User: The surface I want to cover is a mostly greasy patch on VapC45 PIN like domain-containing protein, from Actinomycetes. It is formed by two helices, with a strand and some loops at the edges. The binder is an 89-residue helical minibinder.
Target sequence: MAARAGEERFFADESVLGVGKALTIARRDTIHTGHVLIPEVPLGAKDPEWIPIVASKGLVALGRDGKMRTRPGERELIIEHKLRVIRIGDKRDLNGWDMLVRFVRYWGAIEEEITRRGEGPWFLSLMPDGLHEWQLRP
Starting binder sequence: MEERRRMEPADFREADRLEAMTLELMAEAEDDPFAQFLLRAFLRRIRELRAEMESGPLTEERIRYIRSMLEDTRDMLEVVREEIRRQAQ

The predicted pose of the binder on its target:
Amino acid sequence: MAARAGEERFFADESVLGVGKALTIARRDTIHTGHVLIPEVPLGAKDPEWIPIVASKGLVALGRDGKMRTRPGERELIIEHKLRVIRIGDKRDLNGWDMLVRFVRYWGAIEEEITRRGEGPWFLSLMPDGLHEWQLRP
Amino acid sequence: MEERRRMEPADFREADRLEAMTLELMAEAEDDPFAQFLLRAFLRRIRELRAEMESGPLTEERIRYIRSMLEDTRDMLEVVREEIRRQAQ
């Protein structure tokens, strides 16, 4: 089976690299930072580098929150480029397994929200009890 | 004018090793439905990659893709193994 360019729907950023690796193996529509099919976004790519690229490819970005919901300047980039974002909102140090379980458990809900909301920008926080919208604009 | 070559014997050994590891972990995690679901998906993908490797000479781009996918699989199988064994304690 040949590589299937153009089937990608999801991009896992570096904060959930293990989730990205698992999903790219288990699914045909997910890639991650440093993946061979998105050479424009190597490991270590910064927000101003990867956000425009991922958004221009029409990908939904998967990730996790750090100490802050977004890094400095990241919210503005998400808005400017109309990026669609889903991030684990649990501040505890979830291991890669727990994060993967969380994404898979709610994958159906993720698909439903993508269909319902359509074009970005939007930001969904994936909490232990499900998806919750975080308002990008005050 | 794309040059093509076959994957190296070491690549086949790696794919075979990953398949064996996947099967072993499936046996270790018989009672974990999530692990079973994930490992079955990994097994399917490994077998698909192996079949492509055997299909004939490939472009350098395809060889890099297959090696990259095998690397991701190896990394994730190690994570899964650690978790399965941690839960068994």
What does the binder meet there?

Expert: Its helices 2 and 3 do the work. From helix 2, Phe34, Ala35 and Leu38 lie against the target helix that carries Trp97, Leu100, Val101 and Val104, while Phe42 reaches Ala22 and Ile25 on the other target helix. From helix 3, Met69, Asp72, Thr73 and Met76 gather around Ile25, and Tyr65 covers the target loop at Val36 and Leu37. Charge frames the patch: binder Asp75 pairs with target Lys21, and binder Glu48 with target Arg28. Nothing here has been tested in the lab; the structures and the effects on binding are all a model's predictions. Each edit is compared with the parent sequence, meaning the best design so far.

User: Start with Tyr65 in helix 3. True or false: Y65M would boost the binder's affinity for the target.

Expert: False; predicted affinity goes down, and by a lot. In the parent sequence, Tyr65 packs against target Val36 and Leu37. The model can't place the variant reliably, so Met65 has no contacts to read. Losing the broad aromatic ring is a plausible cause. The parent stays as it was.

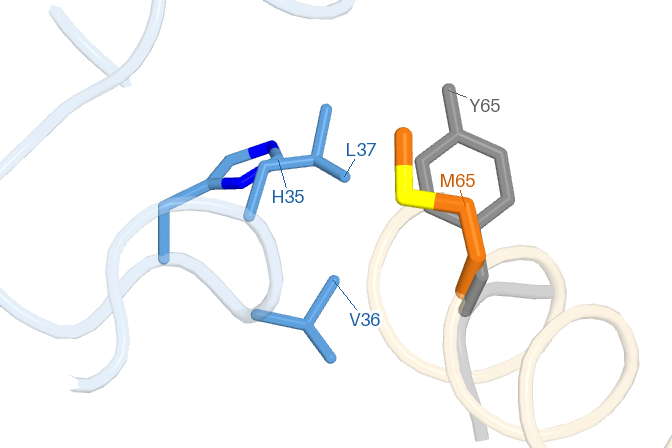
Y65M in close-up, with the old side chain in gray, the new one in orange and target residues His35, Val36 and Leu37 in blue. In every panel, a dashed line is a polar contact in that particular model; the description keeps to bonds found in a majority of the models.

User: Following E48Q, Y65S and E83Y together, how does the binder compare with the parent sequence?

Expert: It is predicted to bind far worse, so the parent is kept. Glu48 forms a salt bridge with target Arg28, Tyr65 covers Val36 and Leu37, and Glu83 lies against Trp97. The variant's placement is again unreliable. Neutral Gln48 can't form that salt bridge and Ser65 is too small to replace a tyrosine, but the drop can't be divided among the three edits.

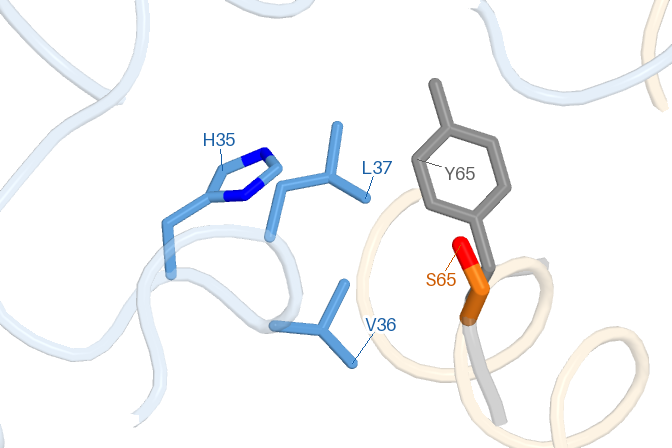
Y65S laid onto the earlier design's pose, near target His35, Val36 and Leu37.

User: Thr73 is in the middle of helix 3, facing the target. Does T73I render the binder less effective at binding it?

Expert: No, more effective, by the model's estimate. Thr73 already packs on target Ile25, and Ile73 packs on the same residue. The likely gain is a larger, fully greasy side chain against a greasy partner. T73I is carried forward, so the parent sequence now has Ile73.

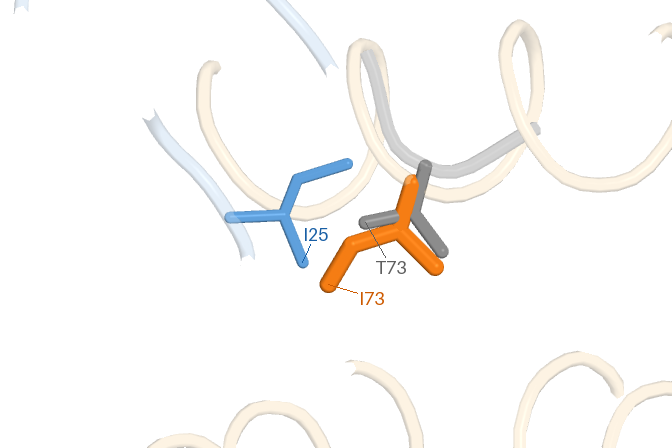
T73I beside target Ile25.

User: If you can, please tell me: with F37Y, E83D and R86K made together, does the binder become less sticky toward the target?

Expert: Yes, much less sticky, as predicted, and the parent is unchanged. Yet the contacts shift little. Position 37 only grazes target Val104 with either side chain, and Asp83 still packs on Trp97 as Glu83 did. Arg86 loses a light touch on Asn95 when it becomes lysine. That doesn't account for so large a drop, and no single edit can be blamed.

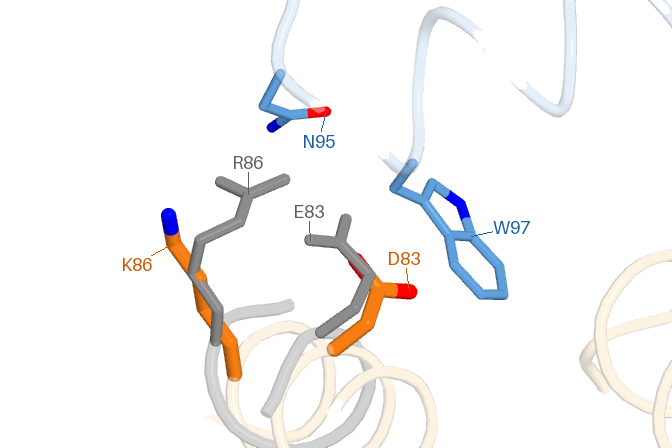
E83D and R86K, with target Asn95 and Trp97.

User: True or false: D75N, in helix 3, would boost the binder's affinity for the target.

Expert: False; predicted affinity falls steeply, and the parent stands. Asp75 forms a salt bridge with target Lys21, and Asn75 has no steady contact at all. Asparagine is close in size but carries no charge, so the lost attraction to lysine is the likely reason. Packing also slips elsewhere: Ala35 leaves Trp97, Phe42 leaves Ala22 and Ser68 leaves Val36.

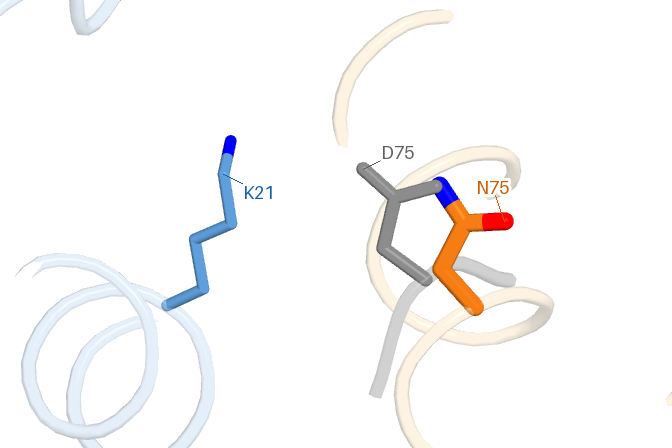
D75N beside target Lys21.

User: Asp72 is one turn back along the same helix. Following D72A, how does the binder compare with the parent sequence?

Expert: The model has it binding far worse, so Asp72 stays. Asp72 hydrogen-bonds to target His32 and packs on Lys21 and Ile25. Ala72 keeps only the Ile25 contact. Alanine's side chain is short and has no polar group, which probably explains the loss.

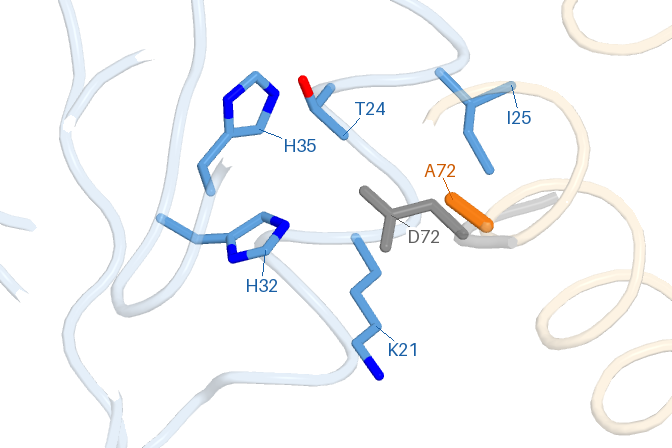
D72A, with target Lys21, Thr24, Ile25, His32 and His35.

User: Does M76Q, further along helix 3, render the binder less effective at binding the target?

Expert: No; it is predicted to be about equally effective, and the edit is not carried forward. Met76 packs on target Gly18, Lys21, Ala22 and Ile25. Gln76 gives up Gly18 but keeps the other three, and Phe37 settles more firmly on Val104. Glutamine is similar in size to methionine, which may be why it can stand in here.

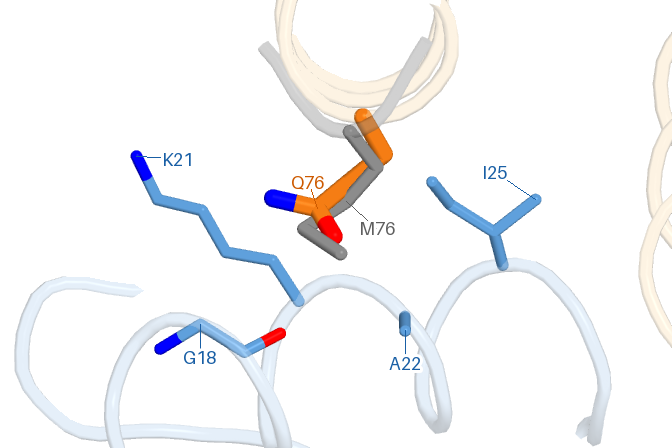
M76Q, with target Gly18, Lys21, Ala22 and Ile25.

User: Now helix 2. If you can, please tell me: with the F42L variant, does the binder become less sticky toward the target?

Expert: Yes, far less sticky in the prediction, so the parent keeps Phe42. That phenylalanine packs on target Ala22 and Ile25, whereas Leu42 holds only Ile25. Leucine is greasy too, but smaller and without a ring, so it probably fills the site less well. Other contacts go as well: Leu38 with Leu100, Asp72 with Ile25, and the Arg45 side chain's hydrogen bond to the backbone of Arg27.

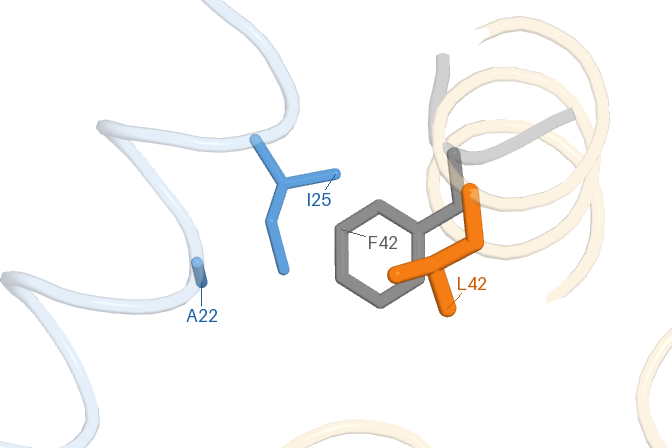
F42L, with target Ala22 and Ile25.

User: True or false: E61S, at the start of the helix 3 contact face, would boost the binder's affinity for the target.

Expert: False; predicted affinity stays about level, and the parent is unchanged. Glu61 has no steady contact with the target, and Ser61 only brushes Ala2 and Ala3. With so little gained or lost, a flat result is unsurprising.

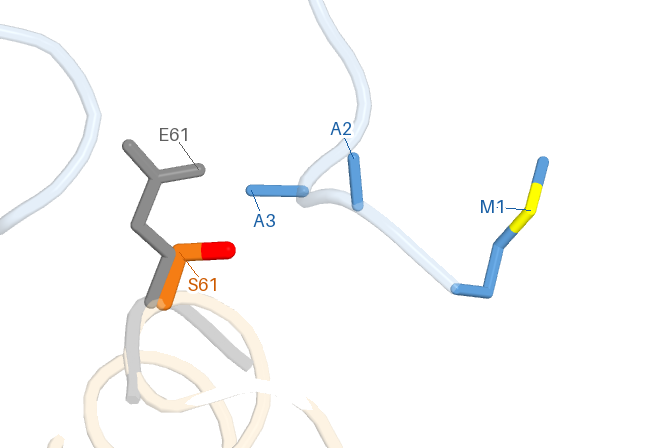
E61S near target Met1, Ala2 and Ala3.

User: Following D32S, M69K and R86E together, how does the binder compare with the parent sequence?

Expert: It binds far worse, according to the model, and the parent stays. Met69 packs on target Thr24 and Ile25. Lys69 instead hydrogen-bonds to Thr24, both its side chain and its backbone. Asp32 and Arg86 lose light touches on Trp97 and Asn95, and hydrogen bonds from Arg45 to the backbone of Arg27 and from Asp72 to His32 disappear. A charged lysine may suit the greasy surroundings of Ile25 poorly, but the three edits can't be separated.

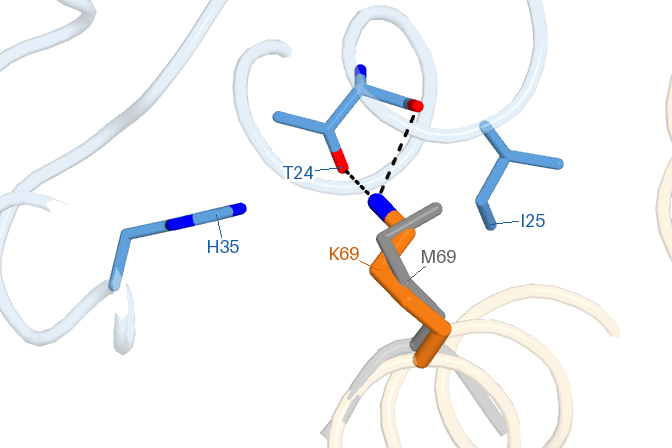
M69K, with target Thr24, Ile25 and His35.

User: Does the combination of F12W, E61W and R62E render the binder less effective at binding the target?

Expert: No, more effective, the model predicts. Trp61 packs on target Ala3 and Leu37, where Glu61 had no steady contact. Glu62 packs on Met1, where Arg62 only grazed Ala3. Trp12, in helix 1, touches nothing steadily, just like Phe12 before it. One drawback is that binder Arg45 now lies close to target Arg4, which has the same charge. The new greasy contact of Trp61 is a reasonable explanation, though the edits weren't tried separately. All three are carried forward into the parent sequence, alongside Ile73.

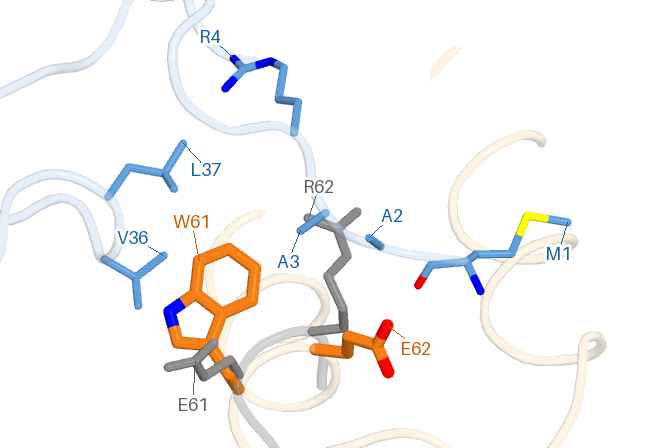
E61W and R62E, with target Met1, Ala2, Ala3, Arg4, Val36 and Leu37.

User: If you can, please tell me: with F37M, D72A and D75E on that new parent, does the binder become less sticky toward the target?

Expert: Yes, it is predicted to be less sticky, and the parent is kept. Met37 packs more firmly on Val104 than Phe37 did, Glu75 keeps the salt bridge with Lys21, and Leu38 gains Trp97. Ala72, however, loses the hydrogen bond to His32 and the packing on Lys21 and His32, and Ser68 leaves Val36. The missing polar group at 72 is the likeliest culprit, in line with D72A alone, but this combination doesn't prove it.

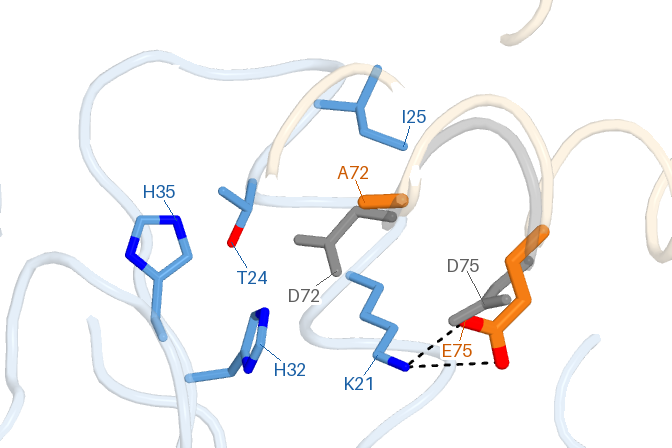
D72A and D75E, with target Lys21, Thr24, Ile25, His32 and His35.

User: Glu28 is in helix 1, away from the target. True or false: E28Q would boost the binder's affinity.

Expert: False; affinity stays about level in the prediction, and Glu28 remains in the parent. Neither Glu28 nor Gln28 has steady contact with the target, which fits the flat result. Tyr65 picks up target His35, and Arg45 is no longer crowded by Arg4, but these shifts bring no clear benefit.

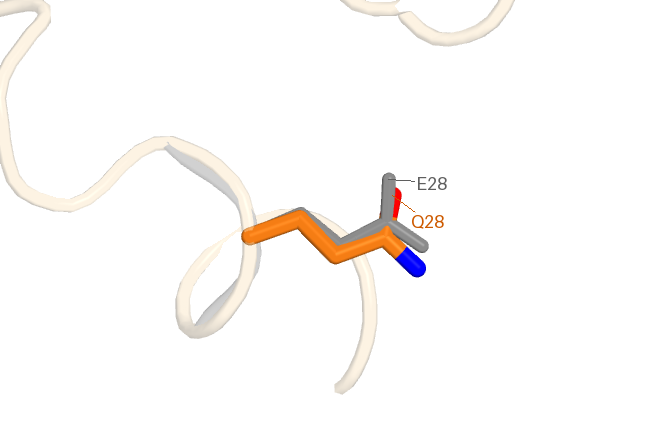
E28Q, with no target residue close enough to be drawn.

User: Following I73K, how does the binder compare with the parent sequence?

Expert: It comes out far worse in the prediction, so Ile73 stays. Ile73 packs on target Ile25. The variant has no dependable placement, so Lys73's contacts are unknown. Putting a charge where a greasy side chain met another greasy one is the probable problem.

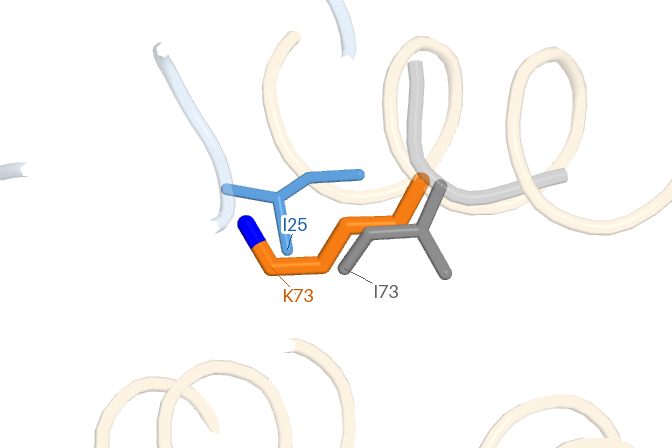
I73K beside target Ile25.

User: Does R64A, next to Tyr65, render the binder less effective at binding the target?

Expert: No; about equally effective, as modelled, and the parent is unchanged. Arg64 has no steady contact, and Ala64 merely brushes target Val36. Nearby, Tyr65 gains Ala2 and His35, and Ser68 gains a hydrogen bond to His35. Those additions don't translate into better predicted binding, and the contacts don't show why.

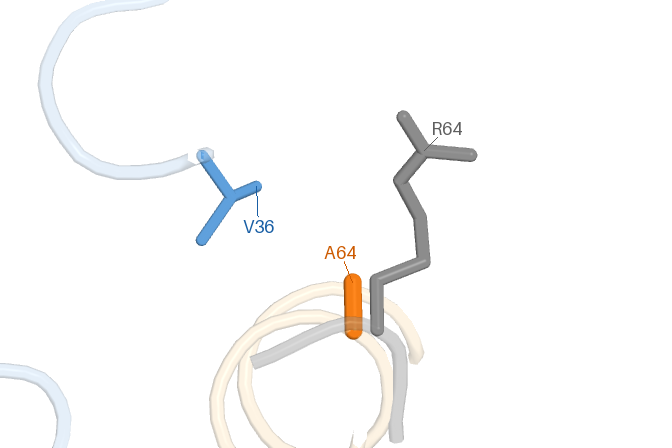
R64A near target Val36.

User: If you can, please tell me: with F37N, L38E and V80N together, does the binder become less sticky toward the target?

Expert: Yes, the model makes it far less sticky, and the parent stays. Leu38 packs on target Leu100, Val80 on Trp97, and Phe37 grazes Val104. The variant can't be placed with any confidence. Two polar side chains and a charged one facing a greasy helix would be expected to hurt, though their shares can't be told apart.

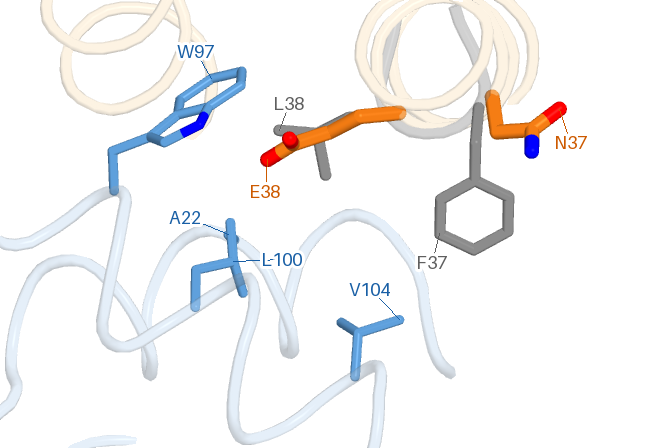
F37N and L38E laid onto the earlier design's pose, with target Ala22, Trp97, Leu100 and Val104.

User: True or false: A41L, Y65F and D72M together would boost the binder's affinity for the target.

Expert: False; predicted affinity goes down heavily, and the parent stands. Leu41 still packs on target Ala26, as Ala41 did. Phe65 keeps Val36 and Leu37 but trades Ala3 for Ala2. Met72 packs on Lys21, Thr24, Ile25 and His32, yet the hydrogen bond to His32 is gone, and so is Asp75's salt bridge with Lys21. Losing those polar links probably outweighs the extra packing, though no one edit can be singled out.

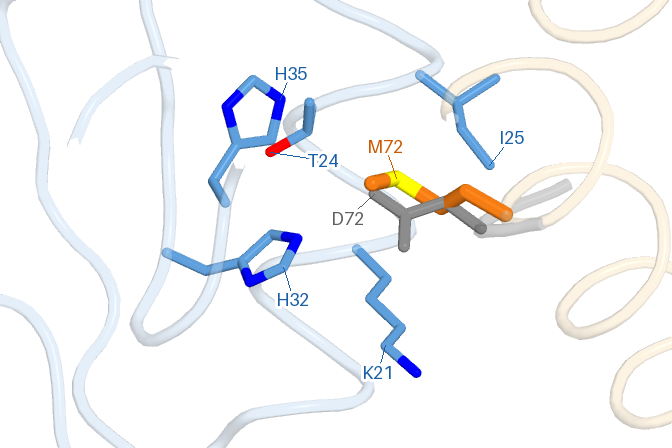
D72M, with target Lys21, Thr24, Ile25, His32 and His35.

User: Following A41Y, Y65F and D75N together, how does the binder compare with the parent sequence?

Expert: It is predicted to bind far worse, and the parent is retained. Ala41 packs on target Ala26, Tyr65 on Ala3, Val36 and Leu37, and Asp75 pairs with Lys21. The variant's placement is too uncertain to show what replaces them. Removing the charge at 75 fits the loss seen with D75N alone, while the shares of bulky Tyr41 and of Phe65 remain unknown.

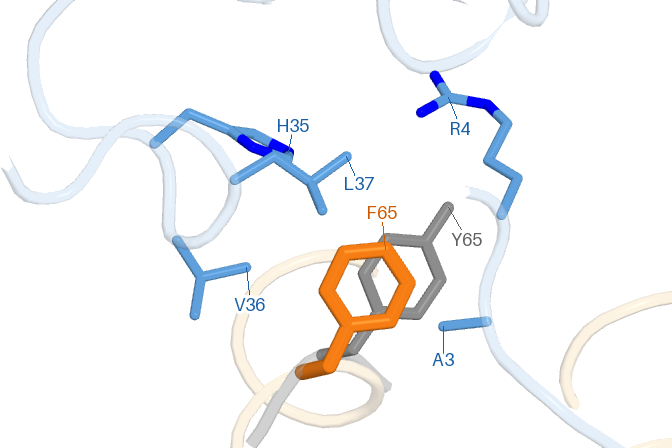
Y65F laid onto the earlier design's pose, with target Ala3, Arg4, His35, Val36 and Leu37.

User: So which design is the best overall, and what does this target want from a binder?

Expert: The best is the parent carrying T73I, F12W, E61W and R62E, predicted to bind far better than the starting design.
Final binder sequence: MEERRRMEPADWREADRLEAMTLELMAEAEDDPFAQFLLRAFLRRIRELRAEMESGPLTEWEIRYIRSMLEDIRDMLEVVREEIRRQAQ

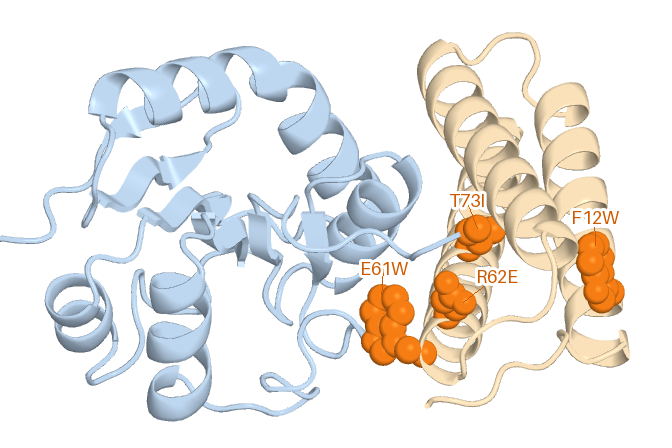
The whole final complex, with the target in pale blue, the binder in pale orange and the side chains that differ from the start as orange spheres.

The predictions favor a greasy core with precisely placed charges around it. Against target Ile25 and Ala22, they favor Phe at 42 and Ile at 73; leucine at 42 and lysine at 73 each cost a great deal. Position 76 is more forgiving, since Met and Gln come out level. Against Trp97 and Leu100, greasy residues at 38 and 80 look sensible, though the polar replacements were only tried together. Phe34, which spans Trp97 to Val104, was never varied.

At the polar edge, keep Asp72 for His32 and an acid at 75 for Lys21. Removing either aspartate's charge alone is strongly unfavorable, and greasy packing by Met72 did not rescue the combination it was in. Glu75 can hold the salt bridge, but its own effect is untested. Over the loop at Val36 and Leu37, keep Tyr65: methionine alone is much worse, while phenylalanine appeared only in losing combinations. Trp61 and Glu62 add contacts with the start of the target chain, but share their credit with Trp12.

Avoid putting charge against the greasy patch or stripping it from the residues that pair with Lys21 and His32. Expect little from edits at 28 or 64, which lack steady contact. And don't judge by contacts alone: several variants gained some without any predicted improvement.